A nanobody against a heavy metal-binding domain

How does a protein grip a surface where a beta strand runs alongside a helix? The strand offers backbone groups that need precisely placed hydrogen-bond partners, while the helix offers small greasy side chains next to charged ones. Our target, a heavy metal-binding domain-containing protein from Oscillospiraceae, poses this problem.

The target sequence is MLITTTDTLQGVEIKEYIGLVYGISQDVTGGIGKTGNKLMAKTMEPLKEALQAAGEEVGADAIIGLRVDFEKGFARGTGTAVKLK

We start from this nanobody: QVQLQESGGGLVQAGGSLKLSCTASGLTPGLIILGWFRQIARKKREFVASIDRFLRTINYLDSVKGRFIISRDDAKNTLYLQMNSLKPEDTAVYYCAASNGGVDTPERIRYSYWGQGTQVTVSS

This is the structural model for those sequences.
């Protein structure tokens, strides 16, 4: 399932705006001058899995408008589940 | 890593009350949606009540609304279900459940964590 930060999908029309999806994951960064990209990927993978699972439950083809906030050792994501033509 | 444990079930006369507890351990700050389900013998598990801490909503199964009250004690990491005016048809195994993800259609929320259940028996 495509998950994107954009409000639209290039070359694809949105058939239906299903609704809000949201998820949370543990931020696994050690916080001490590490290679942040690897630890960010390990934080983001479970978040994307939670969002994808929520989107699948409502019959979504994609999730658009992803926003991610980090708070007290957690990554929290929100998006809009959509059906595509 | 997340573990849920129910307690407080038992035998009660119709019209009586019970208070169920569910204690969470592990990554409890990441549990956004907390709920109660029940399973009547040989039937599908049914939704009873939920708290969504992201949307700040509480939902109830229509047949328990006004009789059951879901609540949470953040200091104790404990979810409660106060069950009043109990009826024989409320007899079931009650399960605590939790999710770290959701949708704004509460009936479609997928719960990833489950307790082992506690039996509630309401005699006539």
């Amino acid at each position: 399932m495509l998950i994107t930060t954009t409000d639209t999908l290039q070359g694809v029309e949105i058939k239906e705006y299903i609704g809000l999806v949201y998820g949370i994951s543990q931020d696994v960064t050690g916080g001490i001058g590490k290679t942040g990209n690897k630890l960010m990927a390990k934080t983001m993978e479970p978040l994307k899995e939670a969002l994808q699972a929520a989107g699948e439950e409502v019959g979504a083809d994609a999730i658009i408008g992803l926003r991610v906030d980090f708070e007290k050792g957690f990554a929290r994501g929100t998006g809009t589940a959509v059906k595509l033509k | 890593q997340v573990q849920l444990q129910e307690s407080g079930g038992g035998l009660v006369q119709a019209g009586g009350s019970l208070k169920l507890s569910c204690t969470a351990s592990g990554l409890t700050p990441g549990l956004i949606i907390l709920g109660w389900f029940r399973q009547i013998a040989r039937k599908k598990r049914e939704f009873v009540a939920s708290i969504d801490r992201f949307l700040r909503t509480i939902n109830y199964l229509d047949s328990v609304k006004g009789r059951f009250i879901i609540s949470r004690d953040d200091a104790k990491n404990t979810l409660y279900l106060q069950m009043n005016s109990l009826k024989p048809e409320d007899t079931a195994v009650y399960y605590c459940a939790a999710s770290n993800g959701g949708v704004d259609t509460p009936e479609r929320i997928r719960y990833s964590y489950w307790g082992q259940g506690t039996q509630v028996t309401v005699s006539s």

Numbering runs sequentially along each chain, without an antibody scheme. Every structure and binding outcome here is a prediction, with no measured affinity behind it.

Initially, the binder's CDR3 loop hydrogen-bonds along the target strand at Leu20, Tyr22 and Ile24, and reaches the helix at Glu57 and Val58. CDR2 gathers around the target's Tyr22, and CDR1 meets its Gln26 and Phe74. We compare each variant with the parent, meaning the best design so far.

In this binder, F54I is predicted to reduce binding sharply. The parent's Phe54, in CDR2, rests against the target's Tyr22 and Thr78, and with isoleucine the binder cannot be placed reliably. A flat ring probably covers that tyrosine better than a branched chain can.

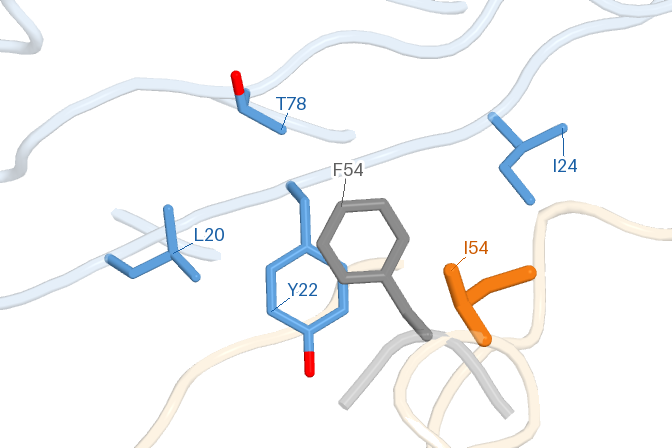
F54I near the target's Tyr22 and Thr78, with the old side chain gray, the new one orange and target residues blue. Each close-up shows one of several predicted models, with close polar atoms joined by dashes; only those that persist from model to model count as bonds in the text.

Once G30I is introduced, the nanobody becomes a tighter binder in the model. Gly30 in CDR1 only grazes the target's Ile24 and Phe74, whereas isoleucine settles against its Ser25, plausibly filling unused space. This becomes the parent.

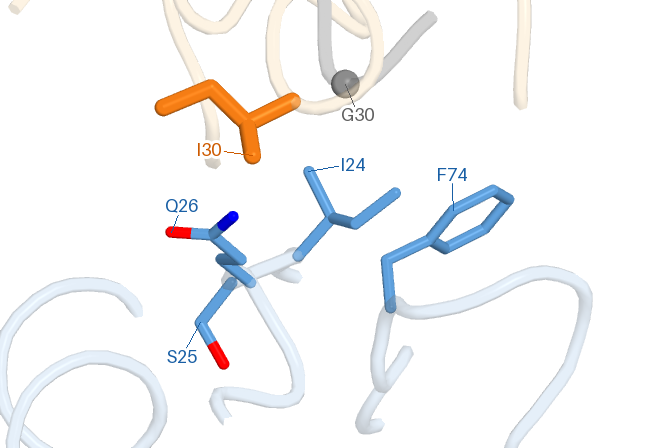
G30I with the target's Ile24, Ser25, Gln26 and Phe74.

The variant with N100S and G101Y, both in CDR3, is predicted to bind worse. Asn100 hydrogen-bonds to the backbone of the target's Ile24, and serine loses that hold. Tyr101 spreads over the target's Ala50, Ala53, Ala54 and Glu57, which glycine did not cover, but the pair still falls short.

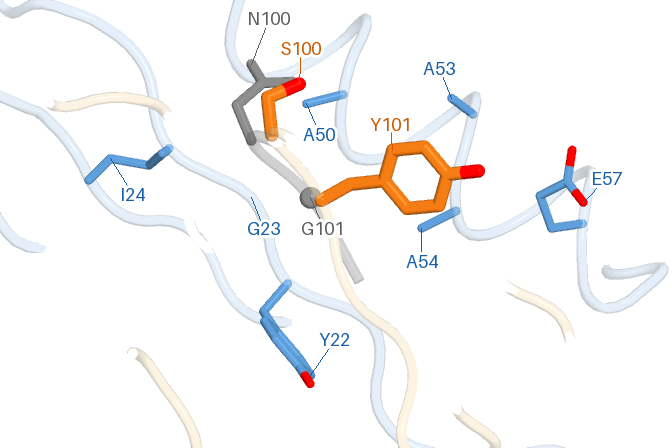
N100S and G101Y with the target's Ile24, Ala50, Ala53, Ala54 and Glu57.

Taken alone, V103T may well bind as tightly as the parent, by prediction. Threonine has nearly valine's shape, and it keeps this CDR3 position's backbone hydrogen bond to the target's Tyr22 and its contacts with Ala54 and Val58, giving up Val21. We keep the parent.

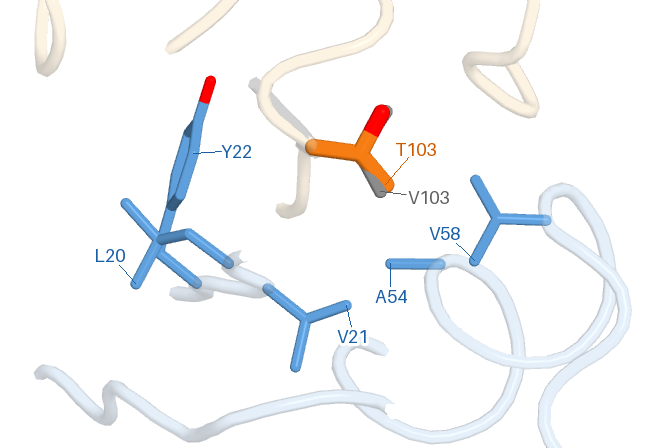
V103T with the target's Val21, Tyr22, Ala54 and Val58.

Modelled with the target, the variant carrying N100Y and D104Q is seemingly a weaker binder. The original CDR3 residues bond to the target backbone at Ile24 and Leu20, respectively. The variant has no dependable placement, and we cannot divide the blame between its replacements.

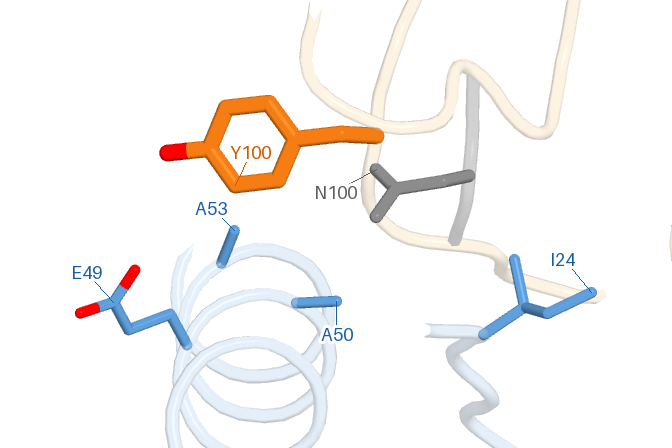
The N100Y replacement with the target's Ile24, Ala50 and Ala53.

Together, L27F and R110Y leave predicted binding about where it was. In CDR1, Phe27 keeps leucine's contact with the target's Gln26 and adds Phe74. In CDR3, Tyr110 still lies against the target's Ala53 and Glu57 but forfeits arginine's salt bridge to Glu57. A gain may be offsetting a loss, and neither replacement is kept.

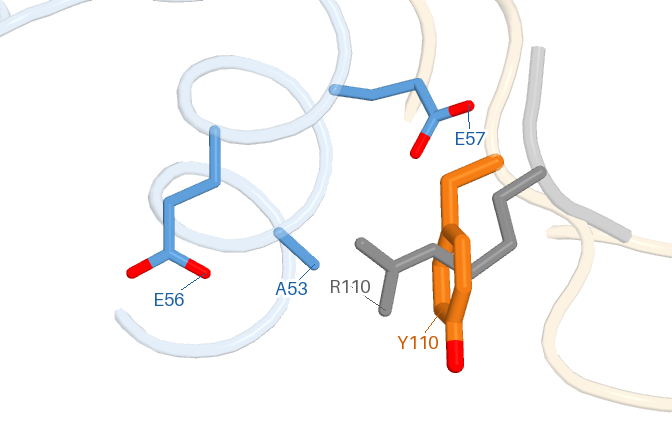
The R110Y replacement with the target's Ala53, Glu56 and Glu57.

With R110Q, the nanobody becomes a weaker binder in the model. Glutamine reaches the target's Glu57 through a backbone hydrogen bond, but the salt bridge and the Ala53 contact go. Farther off, the binder's Leu27 and Pro29 lose their contacts, and Asn100 loses a bond to Ile24. Arginine's length and charge may help seat the whole binder.

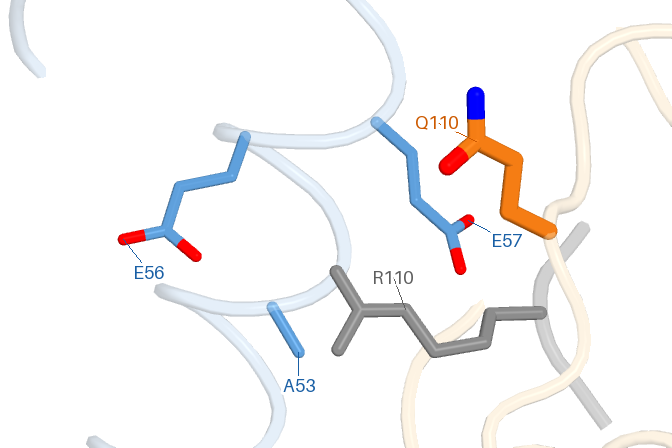
R110Q with the target's Ala53, Glu56 and Glu57.

The G102N variant is predicted to bind far worse. Gly102 in CDR3 pairs backbone to backbone with the target's Tyr22, and asparagine leaves no trustworthy complex. Such a close approach may need glycine's small size or its unusual backbone angles.

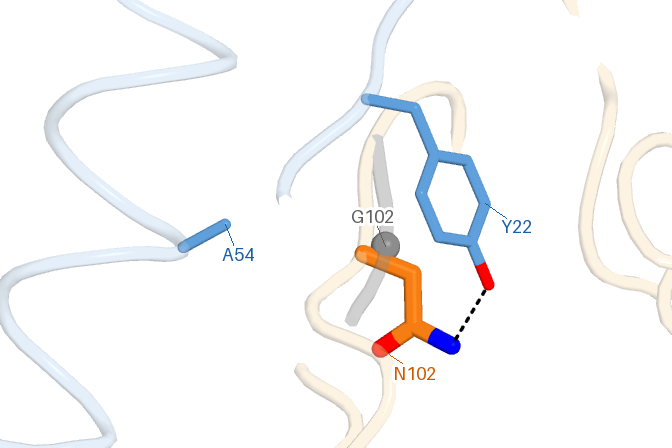
G102N with the target's Tyr22 and Ala54.

On its own, D52G may well bind far less tightly than the parent, according to the model. Asp52 in CDR2 both touches and hydrogen-bonds to the target's Tyr22, and with glycine the placement becomes uncertain. A carboxylate is a good partner for a tyrosine hydroxyl, and glycine offers no substitute.

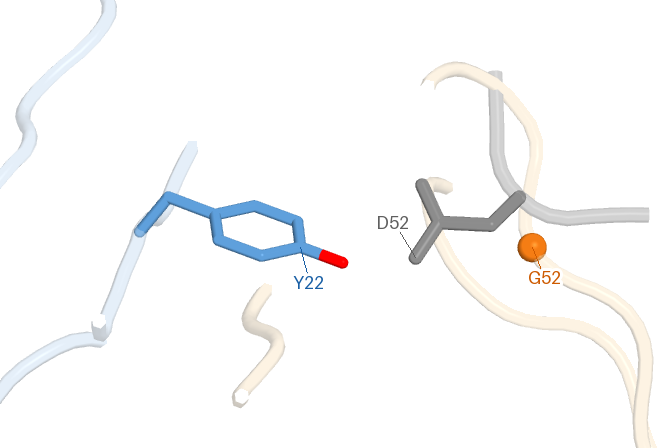
D52G with the target's Tyr22.

The modelled variant combining D104H and R110Q is seemingly a much weaker binder. It replaces the residues that hold the target's Leu20 and Glu57, and no convincing arrangement emerges. R110Q alone costs less, which suggests that histidine adds a penalty.

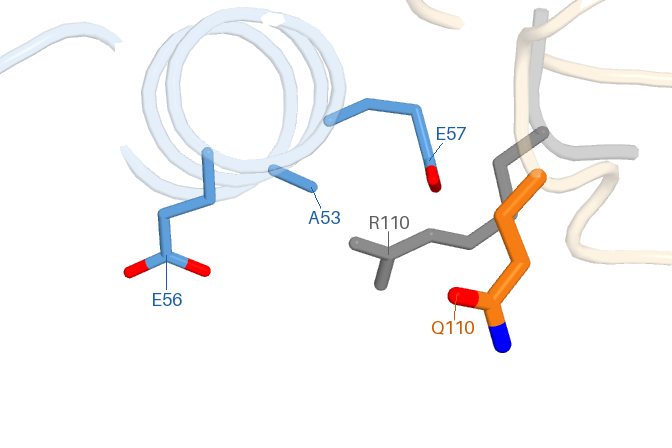
The R110Q replacement with the target's Ala53, Glu56 and Glu57.

In this binder, V103T with R108K boosts predicted binding. Thr103 behaves as before. In CDR3, Arg108 touches the target's Val58 and bonds to the Glu57 backbone, whereas lysine lies against both residues without that bond. The binder's Phe54 and Asp104 also gain contacts with the target's Arg76 and Gly19, respectively. Since V103T alone is neutral, the benefit likely comes from lysine or from the pairing. Both replacements enter the parent.

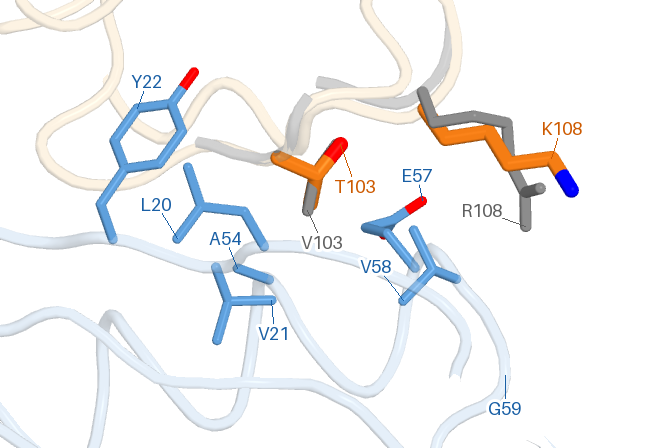
V103T and R108K with the target's Tyr22, Ala54, Glu57 and Val58.

Once I30S is introduced, the binder is expected to hold less tightly. In this parent, Ile30 touches the target's Ser25 and Phe74, and serine keeps only Phe74. With isoleucine ahead of both glycine and serine, this spot appears to reward hydrophobic bulk.

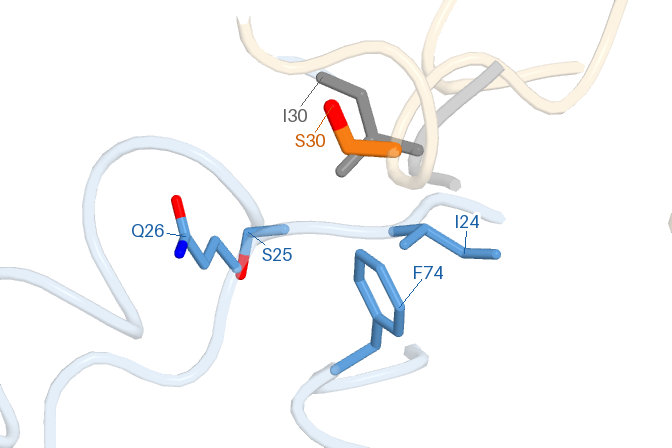
I30S with the target's Ser25 and Phe74.

The N100Q variant binds far worse in the prediction. Glutamine keeps the amide but is one carbon longer, and it touches the target's Ala53 instead of bonding to Ile24. The binder shifts, and its Leu27 and Pro29 come off the target. Reach seems to matter as much as the chemical group.

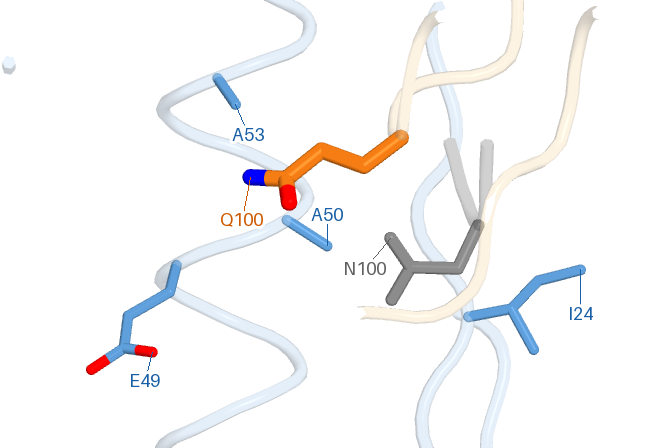
N100Q with the target's Ile24, Ala50 and Ala53.

By itself, D104S may well bind less tightly than the parent, the model suggests. Serine preserves the backbone pairing with the target's Leu20 but loses aspartate's additional hydrogen bond there, along with its packing against Gly19 and Leu20. It is probably too short.

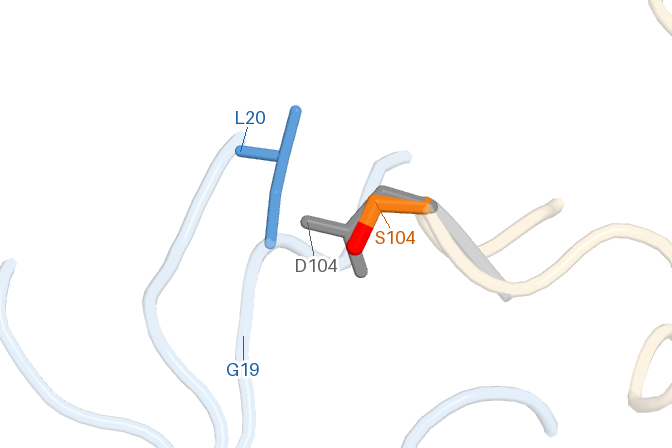
D104S with the target's Gly19 and Leu20.

In the modelled complex, the P29V variant is seemingly a much weaker binder. Pro29 in CDR1 sits against the target's Phe74, while valine finds no lasting contact. The binder's Leu27 also leaves Gln26, and Asn100 loses its bonds to Ile24. Proline's rigid ring may shape the loop as well as meeting the aromatic surface.

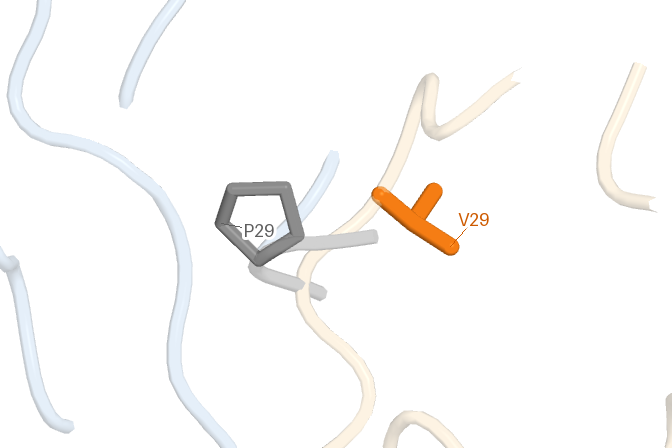
P29V, with the old binder laid onto the new pose and no target residue close enough to draw.

In this binder, D104Q is predicted to boost binding. Glutamine lies against the target's Leu20 and hydrogen-bonds to its backbone, although aspartate's backbone-to-backbone bond and Gly19 contact disappear. A longer, neutral amide may suit this spot, but the contacts do not really explain the gain. This becomes the parent, and it casts suspicion on N100Y in the earlier pairing.

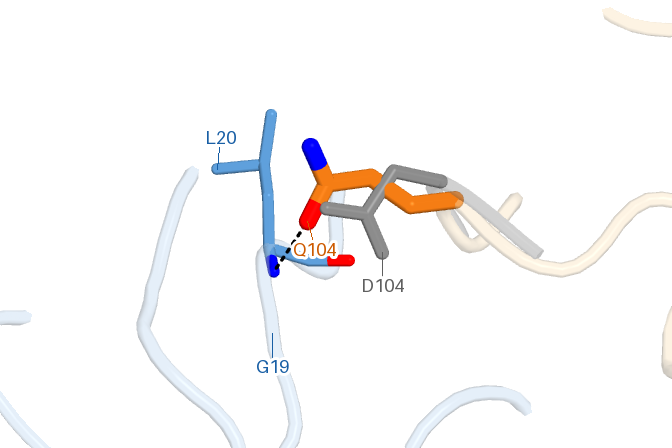
D104Q with the target's Gly19 and Leu20.

With P29G, the nanobody becomes a much weaker binder by prediction. Glycine merely brushes the target's Ile24 and Phe74, and the binder's Leu27 loses its own Phe74 contact. As with valine, the likely cost is the loss of a ring that both stiffens CDR1 and covers the phenylalanine.

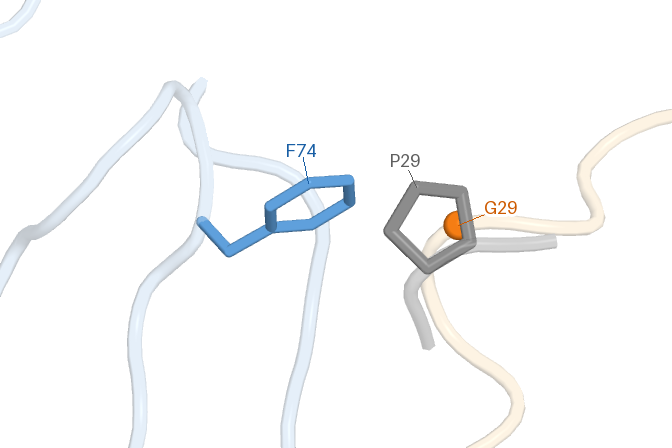
P29G with the target's Phe74.

The N100S variant is computed to bind far worse. Serine retains the backbone pairing with the target's Ile24 but lacks asparagine's additional bond. Along the loop, Gln104 lets go of the target's Leu20 and Lys108 of its Glu57. The asparagine side chain thus seems to help position much of CDR3.

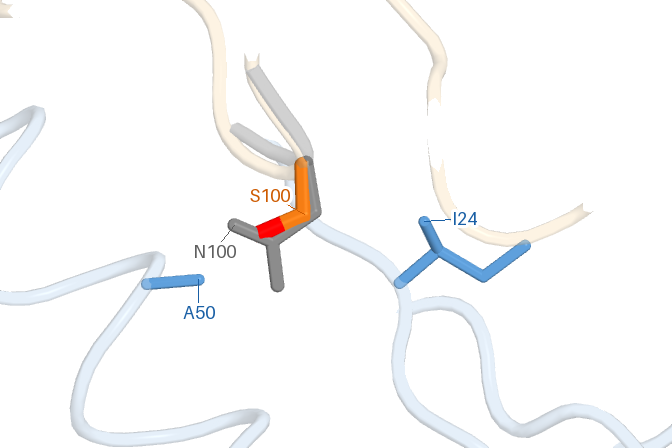
N100S with the target's Ile24 and Ala50.

Taken together, N100R and G101Y may well bind far less tightly than the parent, going by the model. Arg100 touches the target's Ala50 in place of bonding to Ile24. Tyr101 again covers the helix, but Lys108 loses the target's Glu57 and Val58. Tyrosine never appears without a change at position 100, so its own effect remains unknown.

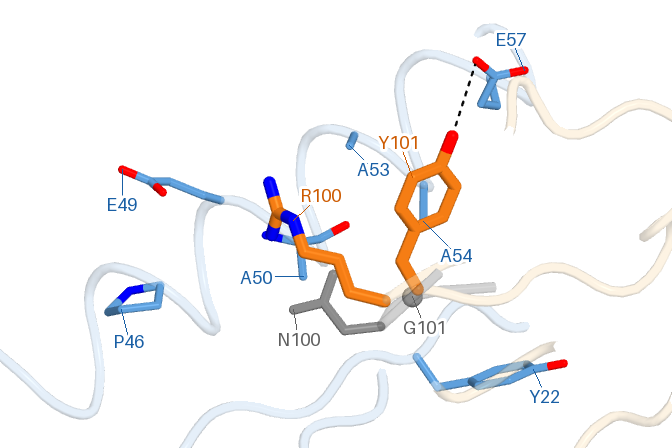
N100R and G101Y with the target's Ala50, Ala53, Ala54 and Glu57.

The best design overall carries G30I, V103T, D104Q and R108K. It is predicted to bind far better than the starting nanobody, with moderate confidence in the modelled interface.

Its sequence is QVQLQESGGGLVQAGGSLKLSCTASGLTPILIILGWFRQIARKKREFVASIDRFLRTINYLDSVKGRFIISRDDAKNTLYLQMNSLKPEDTAVYYCAASNGGTQTPEKIRYSYWGQGTQVTVSS

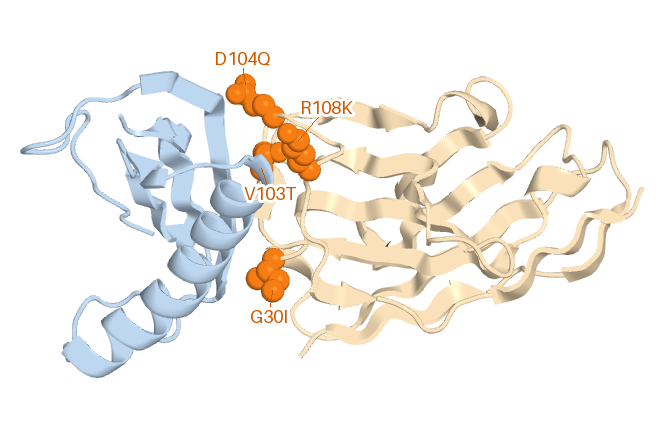
The final complex, with the target pale blue, the binder pale orange and side chains that differ from the start as orange spheres.

So what does this target want? The predictions favor a CDR3 that follows the strand closely, with asparagine at binder position 100 bonding to the target's Ile24, glycine at 102 against Tyr22, and glutamine at 104 reaching Leu20. They favor surrounding that tyrosine with the binder's Asp52 and aromatic Phe54, and meeting the target's Phe74 and Ser25 with a rigid Pro29 and a bulky, hydrophobic Ile30.

Along the helix, they accept valine or threonine at binder position 103, and favor lysine at 108, tested only with that threonine. Arginine at 110 pairs with the target's Glu56 and Glu57, though tyrosine is tolerated alongside L27F. The predictions argue against shrinking the side chain at 30 or 104, putting glutamine at 110, and above all replacing Pro29, Asp52, Phe54, Asn100 or Gly102, even where the variant gains contacts elsewhere.